User: What chemical problem does this site on the pyridoxamine 5'-phosphate oxidase family protein from Georgenia yuyongxinii pose for an antibody Fv?
The target sequence is: MSIKVEVAELGAAMAEHDFAYLLSPGQERPHVVALVPRLVGGELVLDSPGRSALALAGDHPAVTLVFPPRQASGFTLIVDGVVRAVDAESDSSGVPTLTVVPAHAILHRPAVRTS
The starting heavy and light variable domains are: VH: QVQLPESGPRLVKPSETLSLTCSVSGESISISKYAWTWIRQHPGKGLEWIGNIFNSGRTNYSPSLKTRLTISIDTSKNQFYLRLNSATAADTAVYYCARGPRRYRKTGSDISGLEVWGQGTTVTVSS VL: DIVMTQSPLSLPVTPGEPASISCRSSQSLGKKLEVPYLDWYLQKPGQSPQLLIYLYSYRFSGVPDRFSGSGSGTYFTLKISRVEAEDVGVYYCMQQLQTPLTFGQGTKVEIK

This is the structural model for those sequences.
């Protein structure tokens, strides 16, 4: 079961979730890291996404953020987006970041089989 | 609000050096997330990429201009510069500075979309 | 160098009607399933260029949804679903796959 989430309503949907997995396209397998995205000006800012995610973002800007439900019966929020900016060299007061522009979002849960 | 005004002499004699300054306001140029870029537009023609510089001092130059071209940066003045030696009439153009985020690619360009542009300055190369 | 070729070079339009501009690259701007490295810019009369679309189909902040980009490989299209008077100017595609960054020759959009 999937329900579309308008990008303008992404903040409200994210408030029902605690964290996300960042899925980056890898050479053979996707790279996955857990993090807490911040929504800033309609963009998703990912602090300290790790060396591998930073390295993949330049050549593979299409990414997905998967927000698992707080409860097993809840919806997963799935956000597809593109890395617009990579800041791999933070100043003395900052950390490495990725900036992701969301393009599409859904709330999803497994299909329930009934007789 | 970020602005990128260009400045420098509007008239350059043939064989002399074309020198322009881009003054960055509204943010610090020392932040490493951008490519600081020069673009030009010849009279009645389209856009031509000249080159860019990162806050580290690393540059990329158009191959057609590389032998005459220097792009430099002064982070203490929040400025970056264009120098084009041995100017000819073919260098007459409107010159823009622009910036966009870095992409940090292993292969190819590590420059993304040019999100902010200066207003442009016209440079004429003639006797 | 990657050569970018636009068509048409001149596009007279009537307000309220759709418009379409194509851009062809001399080599692929992205592998299959990769996001192509192509931007679209608009230079309104007397103004500096402004970014409309990046990574072939993503609208830059503040760009109206009547603008859309599509394409793959070597062929890309910018569409304006309903042209407005403020949309006049010269449209450029630009590849950012590799240096030197190269623009198409421009498409001048003007009111009939």
């Amino acid at each position: 079961m999937s329900i579309k989430v308008e990008v303008a309503e992404l903040g409200a949907a994210m408030a029902e979730h605690d964290f996300a997995y960042l899925l980056s396209p890898g050479q053979e397998r996707p790279h996955v890291v857990a993090l807490v995205p911040r929504l800033v000006g309609g963009e998703l800012v990912l602090d300290s996404p790790g060396r591998s995610a930073l390295a993949l973002a330049g050549d593979h800007p299409a990414v997905t953020l998967v927000f698992p439900p707080r409860q097993a019966s809840g919806f997963t929020l799935i956000v597809d987006g593109v890395v617009r900016a990579v800041d791999a060299e933070s100043d003395s007061s900052g950390v490495p970041t990725l900036t992701v522009v969301p393009a599409h979002a859904i709330l999803h849960r497994p299909a329930v089989r009934t007789s | 609000q970020v602005q990128l005004p260009e400045s420098g002499p509007r008239l350059v004699k043939p064989s002399e050096t074309l020198s322009l300054t881009c003054s960055v306001s509204g943010e610090s140029i020392s932040i490493s997330k951008y490519a600081w870029t020069w673009i030009r537009q010849h009279p009645g023609k389209g856009l031509e990429w000249i080159g860019n510089i990162f806050n580290s001092g690393r540059t990329n130059y158009s191959p057609s201009l590389k032998t005459r071209l220097t792009i430099s940066i002064d982070t203490s003045k929040n400025q970056f510069y264009l120098r084009l030696n041995s100017a000819t009439a073919a260098d007459t153009a409107v010159y823009y500075c622009a910036r966009g985020p870095r992409r940090y690619r292993k292969t190819g360009s590590d420059i993304s979309g040019l999100e902010v542009w200066g207003q442009g300055t016209t440079v004429t190369v003639s006797s | 160098d990657i050569v970018m070729t636009q068509s048409p070079l001149s596009l007279p339009v009537t307000p309220g009607e759709p418009a379409s501009i194509s851009c062809r690259s001399s080599q692929s701007l992205g592998k299959k399933l990769e996001v192509p490295y192509l931007d679209w810019y608009l230079q309104k009369p007397g103004q500096s260029p402004q970014l409309l679309i990046y990574l072939y189909s993503y609208r830059f902040s503040g760009v109206p949804d009547r603008f859309s980009g599509s394409g793959s490989g070597t062929y890309f299209t910018l569409k304006i679903s309903r042209v407005e008077a403020e949309d006049v100017g010269v449209y450029y595609c630009m590849q950012q796959l590799q240096t030197p960054l190269t623009f198409g020759q421009g498409t001048k959009v003007e009111i009939k």

Expert: The site mixes charge with small nonpolar patches. On the target, Arg84 sits among the strand residues Val82, Ala85 and Val86, flanked by acidic Asp59 at a helix end and by Asp87 and Glu89 toward a loop. A binder has to accommodate both signs of charge and exposed backbone. All structures and binding outcomes here come from computation, not measurement. Numbering runs sequentially along each chain.

The starting design is the first template, meaning the best so far, against which each candidate is compared.

User: What does heavy D110G do?

Expert: The modelled interface improves greatly. Heavy Asp110, in CDR-H3, has no steady target contact, while glycine grazes target Glu89. The pose shifts: heavy Lys33 gains a salt bridge with target Asp87, and heavy Ser56 meets and hydrogen-bonds to target Asp91, though light Tyr37 loses its bond to the target's Asp59 backbone. Glycine's small size or flexibility may let the loop settle. This candidate becomes the template.

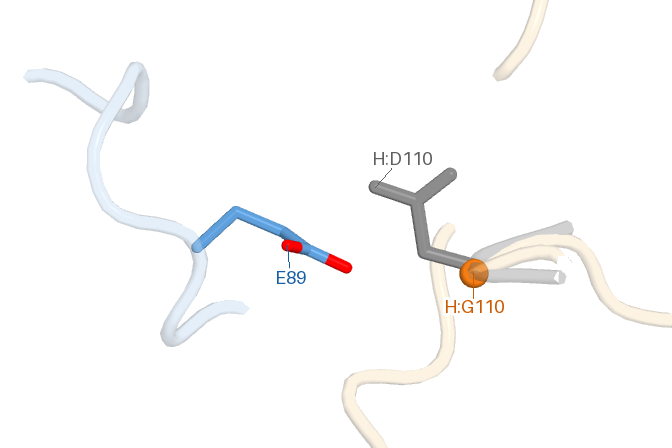
Heavy D110G near target Glu89, with the old binder laid onto the new pose, the old side chain gray, the new one orange and target residues blue. The close-ups each come from a single predicted structure, whose polar contacts are dashed; the text counts only contacts that most of the models share.

User: And heavy R103I?

Expert: Predicted binding is much weaker. Heavy Arg103, in CDR-H3, hydrogen-bonds to the target backbone at Ala57, Val83 and Arg84, tying helix and strand together. With isoleucine, the binder has no reliable placement. A short hydrocarbon side chain cannot donate those bonds, which probably explains the loss.

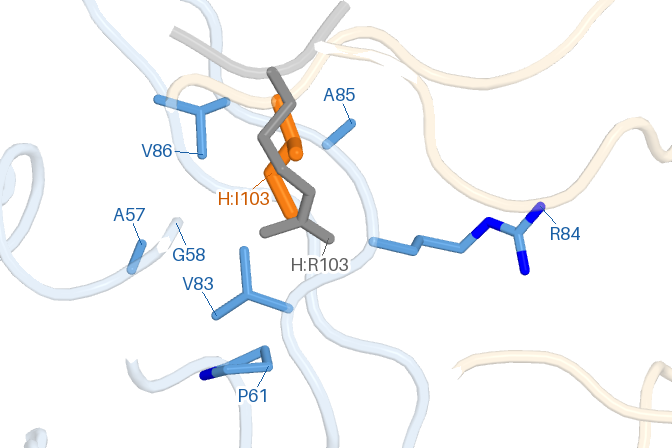
Heavy R103I with target Ala57, Gly58, Pro61 and Val83 through Val86.

User: What happens with light V35A?

Expert: The modelled interface deteriorates sharply, and the pose becomes uncertain. Light Val35, in CDR-L1, rests against target Asp59 and Pro61 and shares a backbone hydrogen bond with Asp59. Alanine keeps the backbone groups, so the missing branched side chain is the likely cause.

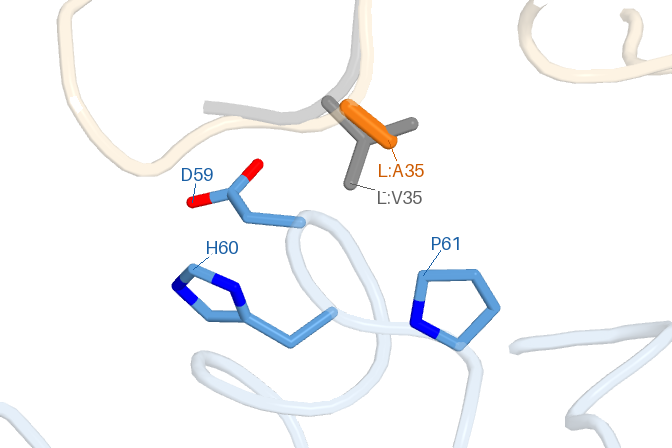
Light V35A laid onto the earlier pose, with target Asp59, His60 and Pro61.

User: How does heavy Y34R fare?

Expert: It makes predicted binding far weaker. Heavy Tyr34, in CDR-H1, only brushes target Arg84, yet arginine leaves no dependable pose. So light a contact explains little; perhaps a neutral aromatic ring suits this spot or supports the neighbouring loops.

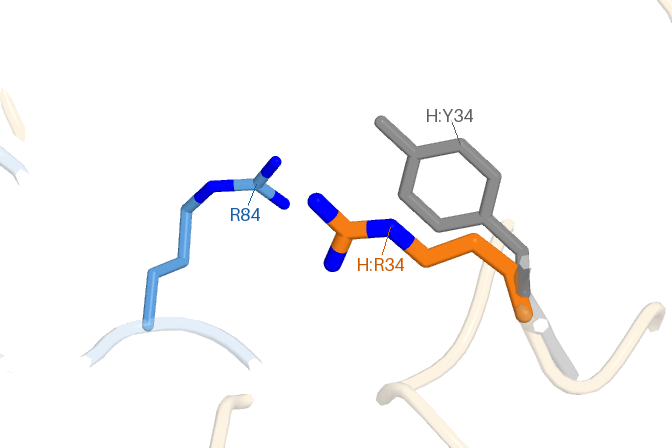
Heavy Y34R laid onto the earlier pose, with target Arg84.

User: What about heavy E115D?

Expert: The modelled interface deteriorates markedly. Heavy Glu115, in CDR-H3, lies against target Arg84 and forms a salt bridge with it. Aspartate keeps the bridge but loses the packing. The pose shifts, and heavy Ser56 and Arg58 lose their hold on target Asp91. Being one methylene shorter, aspartate may preserve the charge pair only by pulling the binder out of position.

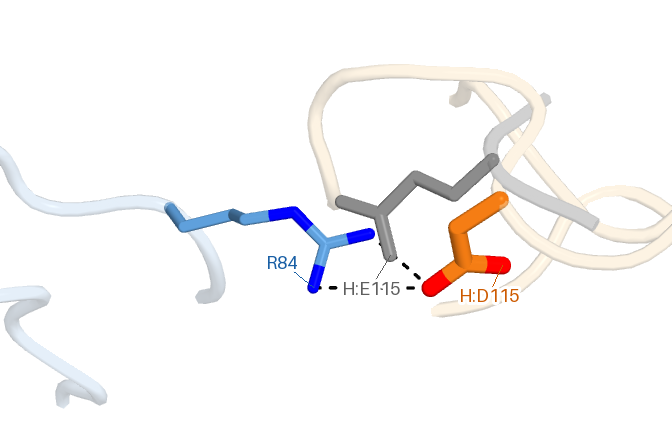
Heavy E115D with target Arg84.

User: What follows from heavy R105Y?

Expert: Much weaker predicted binding. Heavy Arg105, in CDR-H3, forms a salt bridge with target Asp59, leans on Gly58 and hydrogen-bonds to that glycine's backbone. The tyrosine candidate finds no convincing pose. Tyrosine offers bulk and a hydroxyl, but apparently neither substitutes for a long, positive side chain.

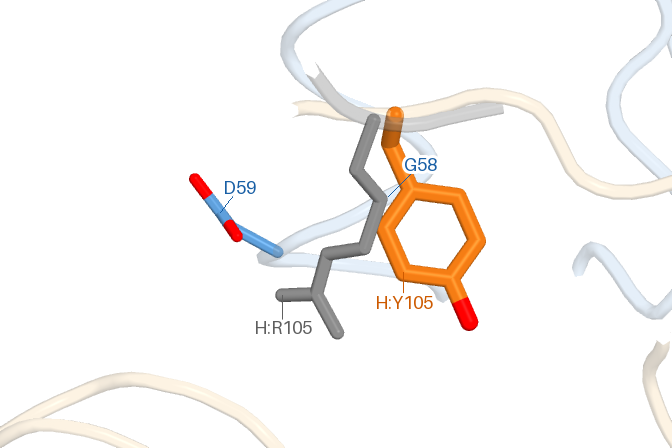
Heavy R105Y with target Gly58 and Asp59.

User: And heavy R105V?

Expert: Here too the modelled interface deteriorates severely, with no trustworthy pose. Valine can supply neither the salt bridge to target Asp59 nor a side-chain bond to Gly58. A large and a small neutral residue both fare poorly, suggesting that arginine's charge and reach matter.

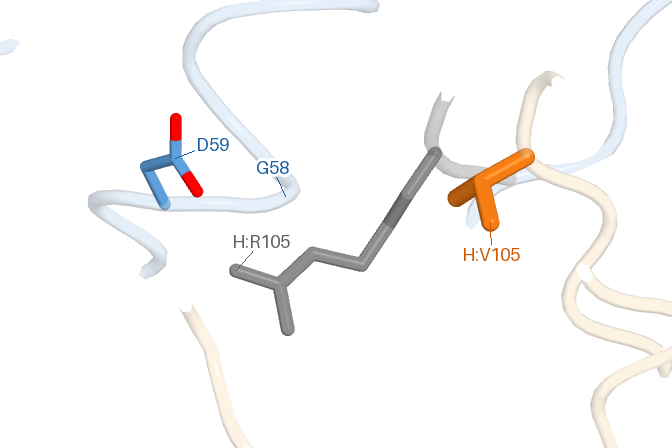
Heavy R105V with target Gly58 and Asp59.

User: What is the effect of heavy S112A?

Expert: Predicted binding is far weaker. Heavy Ser112, in CDR-H3, makes only glancing contact with target Arg84, but with alanine the placement is unresolved. The contacts do not account for this. The hydroxyl might help shape the loop.

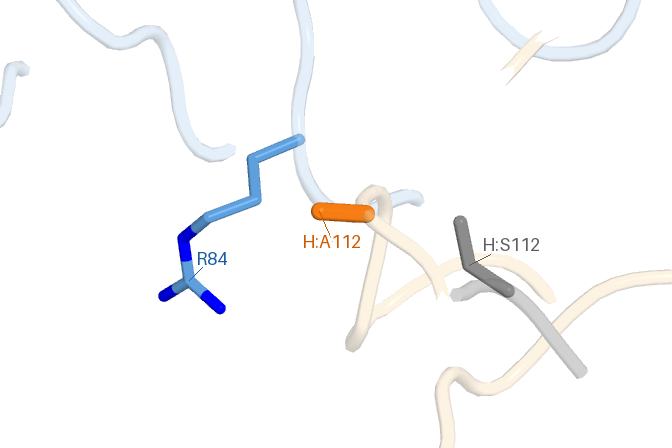
Heavy S112A laid onto the earlier pose, with target Arg84.

User: How does heavy F54L compare?

Expert: The modelled interface deteriorates greatly. Heavy Phe54, in CDR-H2, just skims target Asp91, and leucine yields no reliable pose. That contact is too slight to explain the result, although the flat ring could be bracing nearby binder residues.

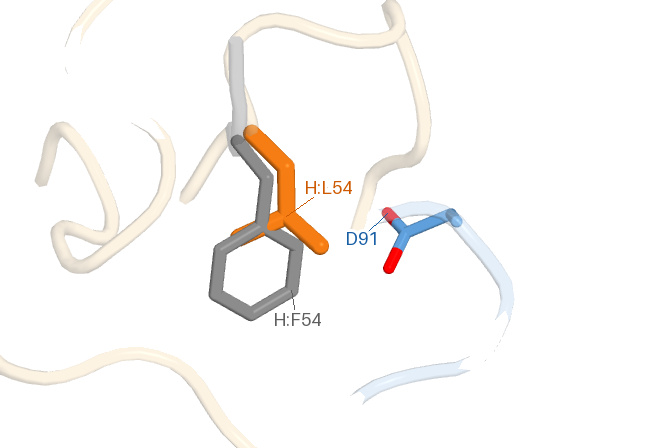
Heavy F54L laid onto the earlier pose, with target Asp91.

User: What does heavy P101D bring?

Expert: Predicted binding becomes much weaker. Heavy Pro101, in CDR-H3, sits against target Ala85, whereas the aspartate candidate cannot be placed with confidence. Although target Arg84 is nearby, pressing a carboxylate against a nonpolar patch probably costs too much in lost hydration.

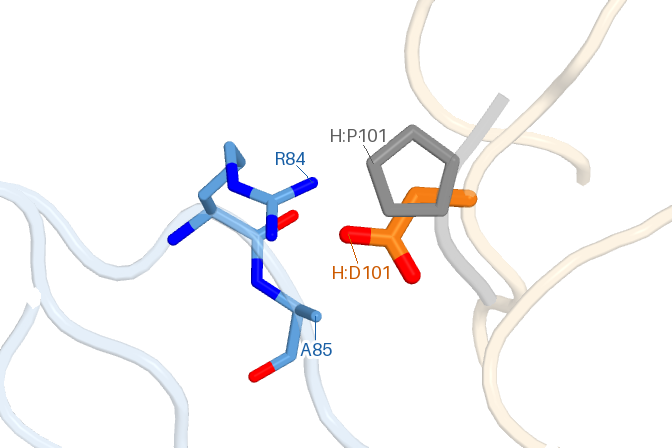
Heavy P101D laid onto the earlier pose, with target Arg84 and Ala85.

User: And heavy G110L?

Expert: The modelled interface deteriorates steeply. Heavy Gly110 passes close to target Glu89, and leucine there leaves the pose in doubt. Since glycine outperforms both aspartate and leucine, removing negative charge seems insufficient: the loop likely needs room or backbone freedom.

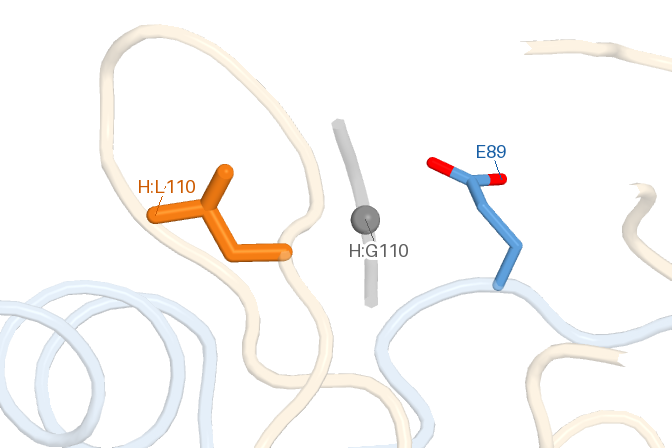
Heavy G110L with target Glu89.

User: What about heavy P101L?

Expert: Predicted binding is stronger. Where heavy Pro101 contacts target Ala85, leucine covers both Ala85 and Arg84. Heavy Ser32 gains hydrogen bonds to target Asp87 and the Ser93 backbone. Heavy Lys33 settles against target Ala85 but loses its Asp87 salt bridge, and heavy Arg102 stops packing against target Glu89. Set beside the aspartate result, this suggests a preference for hydrocarbon, with leucine filling the space better than proline. This candidate is the new template.

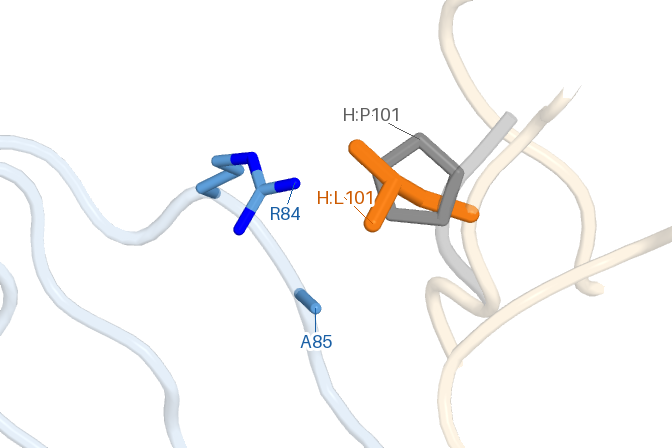
Heavy P101L with target Arg84 and Ala85.

User: How does heavy Y34D turn out?

Expert: The modelled interface deteriorates substantially. In this template, heavy Tyr34 hydrogen-bonds to target Arg84, while aspartate makes no lasting target contact. Heavy Ser32 also loses its bond to the target's Ser93 backbone, and heavy Lys33 its contact with Ala85 and backbone bond to Asp87. With both charges disfavored, tyrosine's neutral ring and reach seem to be what counts.

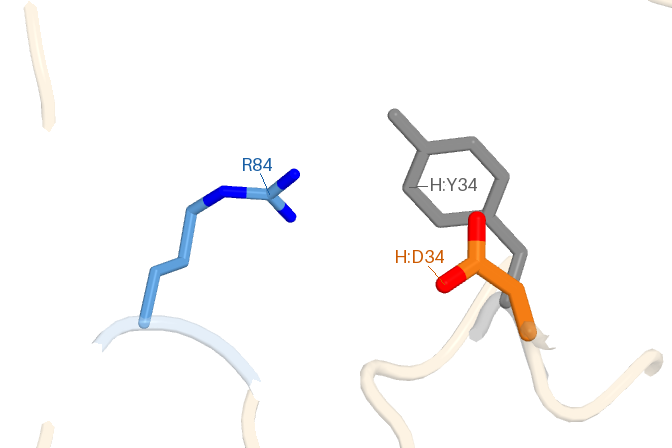
Heavy Y34D with target Arg84.

User: What happens with heavy S109Y?

Expert: The modelled interface improves. Neither serine nor tyrosine at this CDR-H3 position touches the target steadily. Elsewhere, heavy Asn55 gains a hydrogen bond to target Ser93, heavy Arg102 a salt bridge with Glu89, and heavy Arg103 a bond to the Gly58 backbone, while heavy Arg105 no longer rests on Gly58. The benefit appears indirect, possibly through loop shape. The replacement is carried into the template.

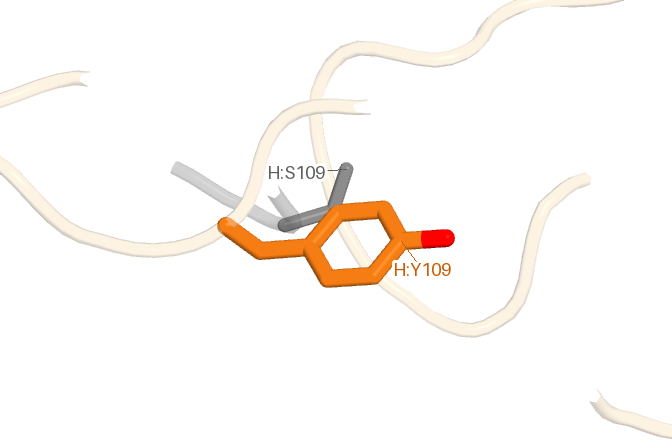
Heavy S109Y, with no target residue close enough to draw.

User: And heavy K106P?

Expert: Predicted binding is far weaker. Heavy Lys106, in CDR-H3, has no persistent target contact, yet proline leaves no credible pose. Contacts offer no explanation. Proline restricts the backbone and removes an amide hydrogen, which might distort the loop beside heavy Arg105.

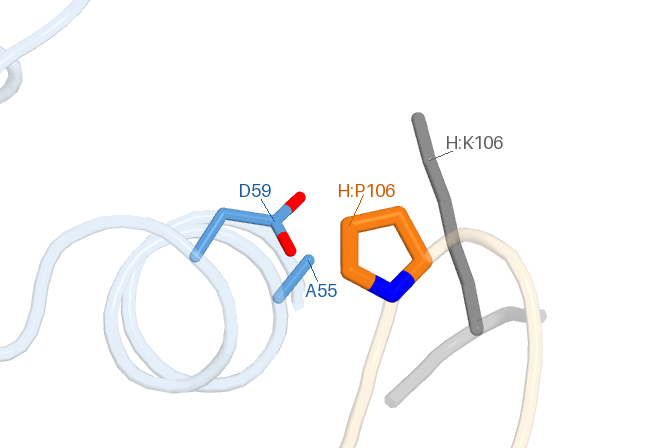
Heavy K106P with target Ala55 and Asp59.

User: Which design comes out best overall?

Expert: The template carrying heavy D110G+P101L+S109Y. Its predicted binding is much stronger than the starting design's, and its interface is modelled with confidence.
Its sequences are: VH: QVQLPESGPRLVKPSETLSLTCSVSGESISISKYAWTWIRQHPGKGLEWIGNIFNSGRTNYSPSLKTRLTISIDTSKNQFYLRLNSATAADTAVYYCARGLRRYRKTGYGISGLEVWGQGTTVTVSS VL: DIVMTQSPLSLPVTPGEPASISCRSSQSLGKKLEVPYLDWYLQKPGQSPQLLIYLYSYRFSGVPDRFSGSGSGTYFTLKISRVEAEDVGVYYCMQQLQTPLTFGQGTKVEIK

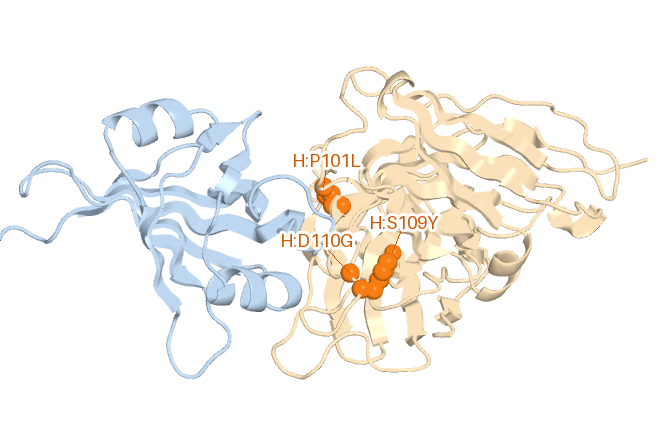
The final complex, with the target pale blue, the binder pale orange and side chains that differ from the start as orange spheres.

User: What does this target want from a binder?

Expert: The predictions favor a CDR-H3 that spans the target's helix end and strand. Heavy Arg103 donates hydrogen bonds to exposed target backbone, and heavy Arg105 pairs with target Asp59. Around target Arg84, they favor a nonpolar leucine at heavy 101 and the full length of glutamate at heavy 115. Light Val35 supplies branched hydrocarbon against target Pro61.

In the final model, heavy Arg102 and Tyr104 also form backbone bonds with target Val86, while heavy Arg58 and Arg102 pair with the acidic loop residues Glu89 and Asp91, though no replacement tests these positions.

Residues with little direct contact matter too: the predictions favor glycine at heavy 110, tyrosine at heavy 109, and keeping heavy Tyr34, Phe54 and Ser112. They argue against neutral replacements for heavy Arg103 or Arg105, shortening heavy Glu115 or light Val35, charge at heavy 34, an acid at heavy 101, bulk at heavy 110 and proline at heavy 106.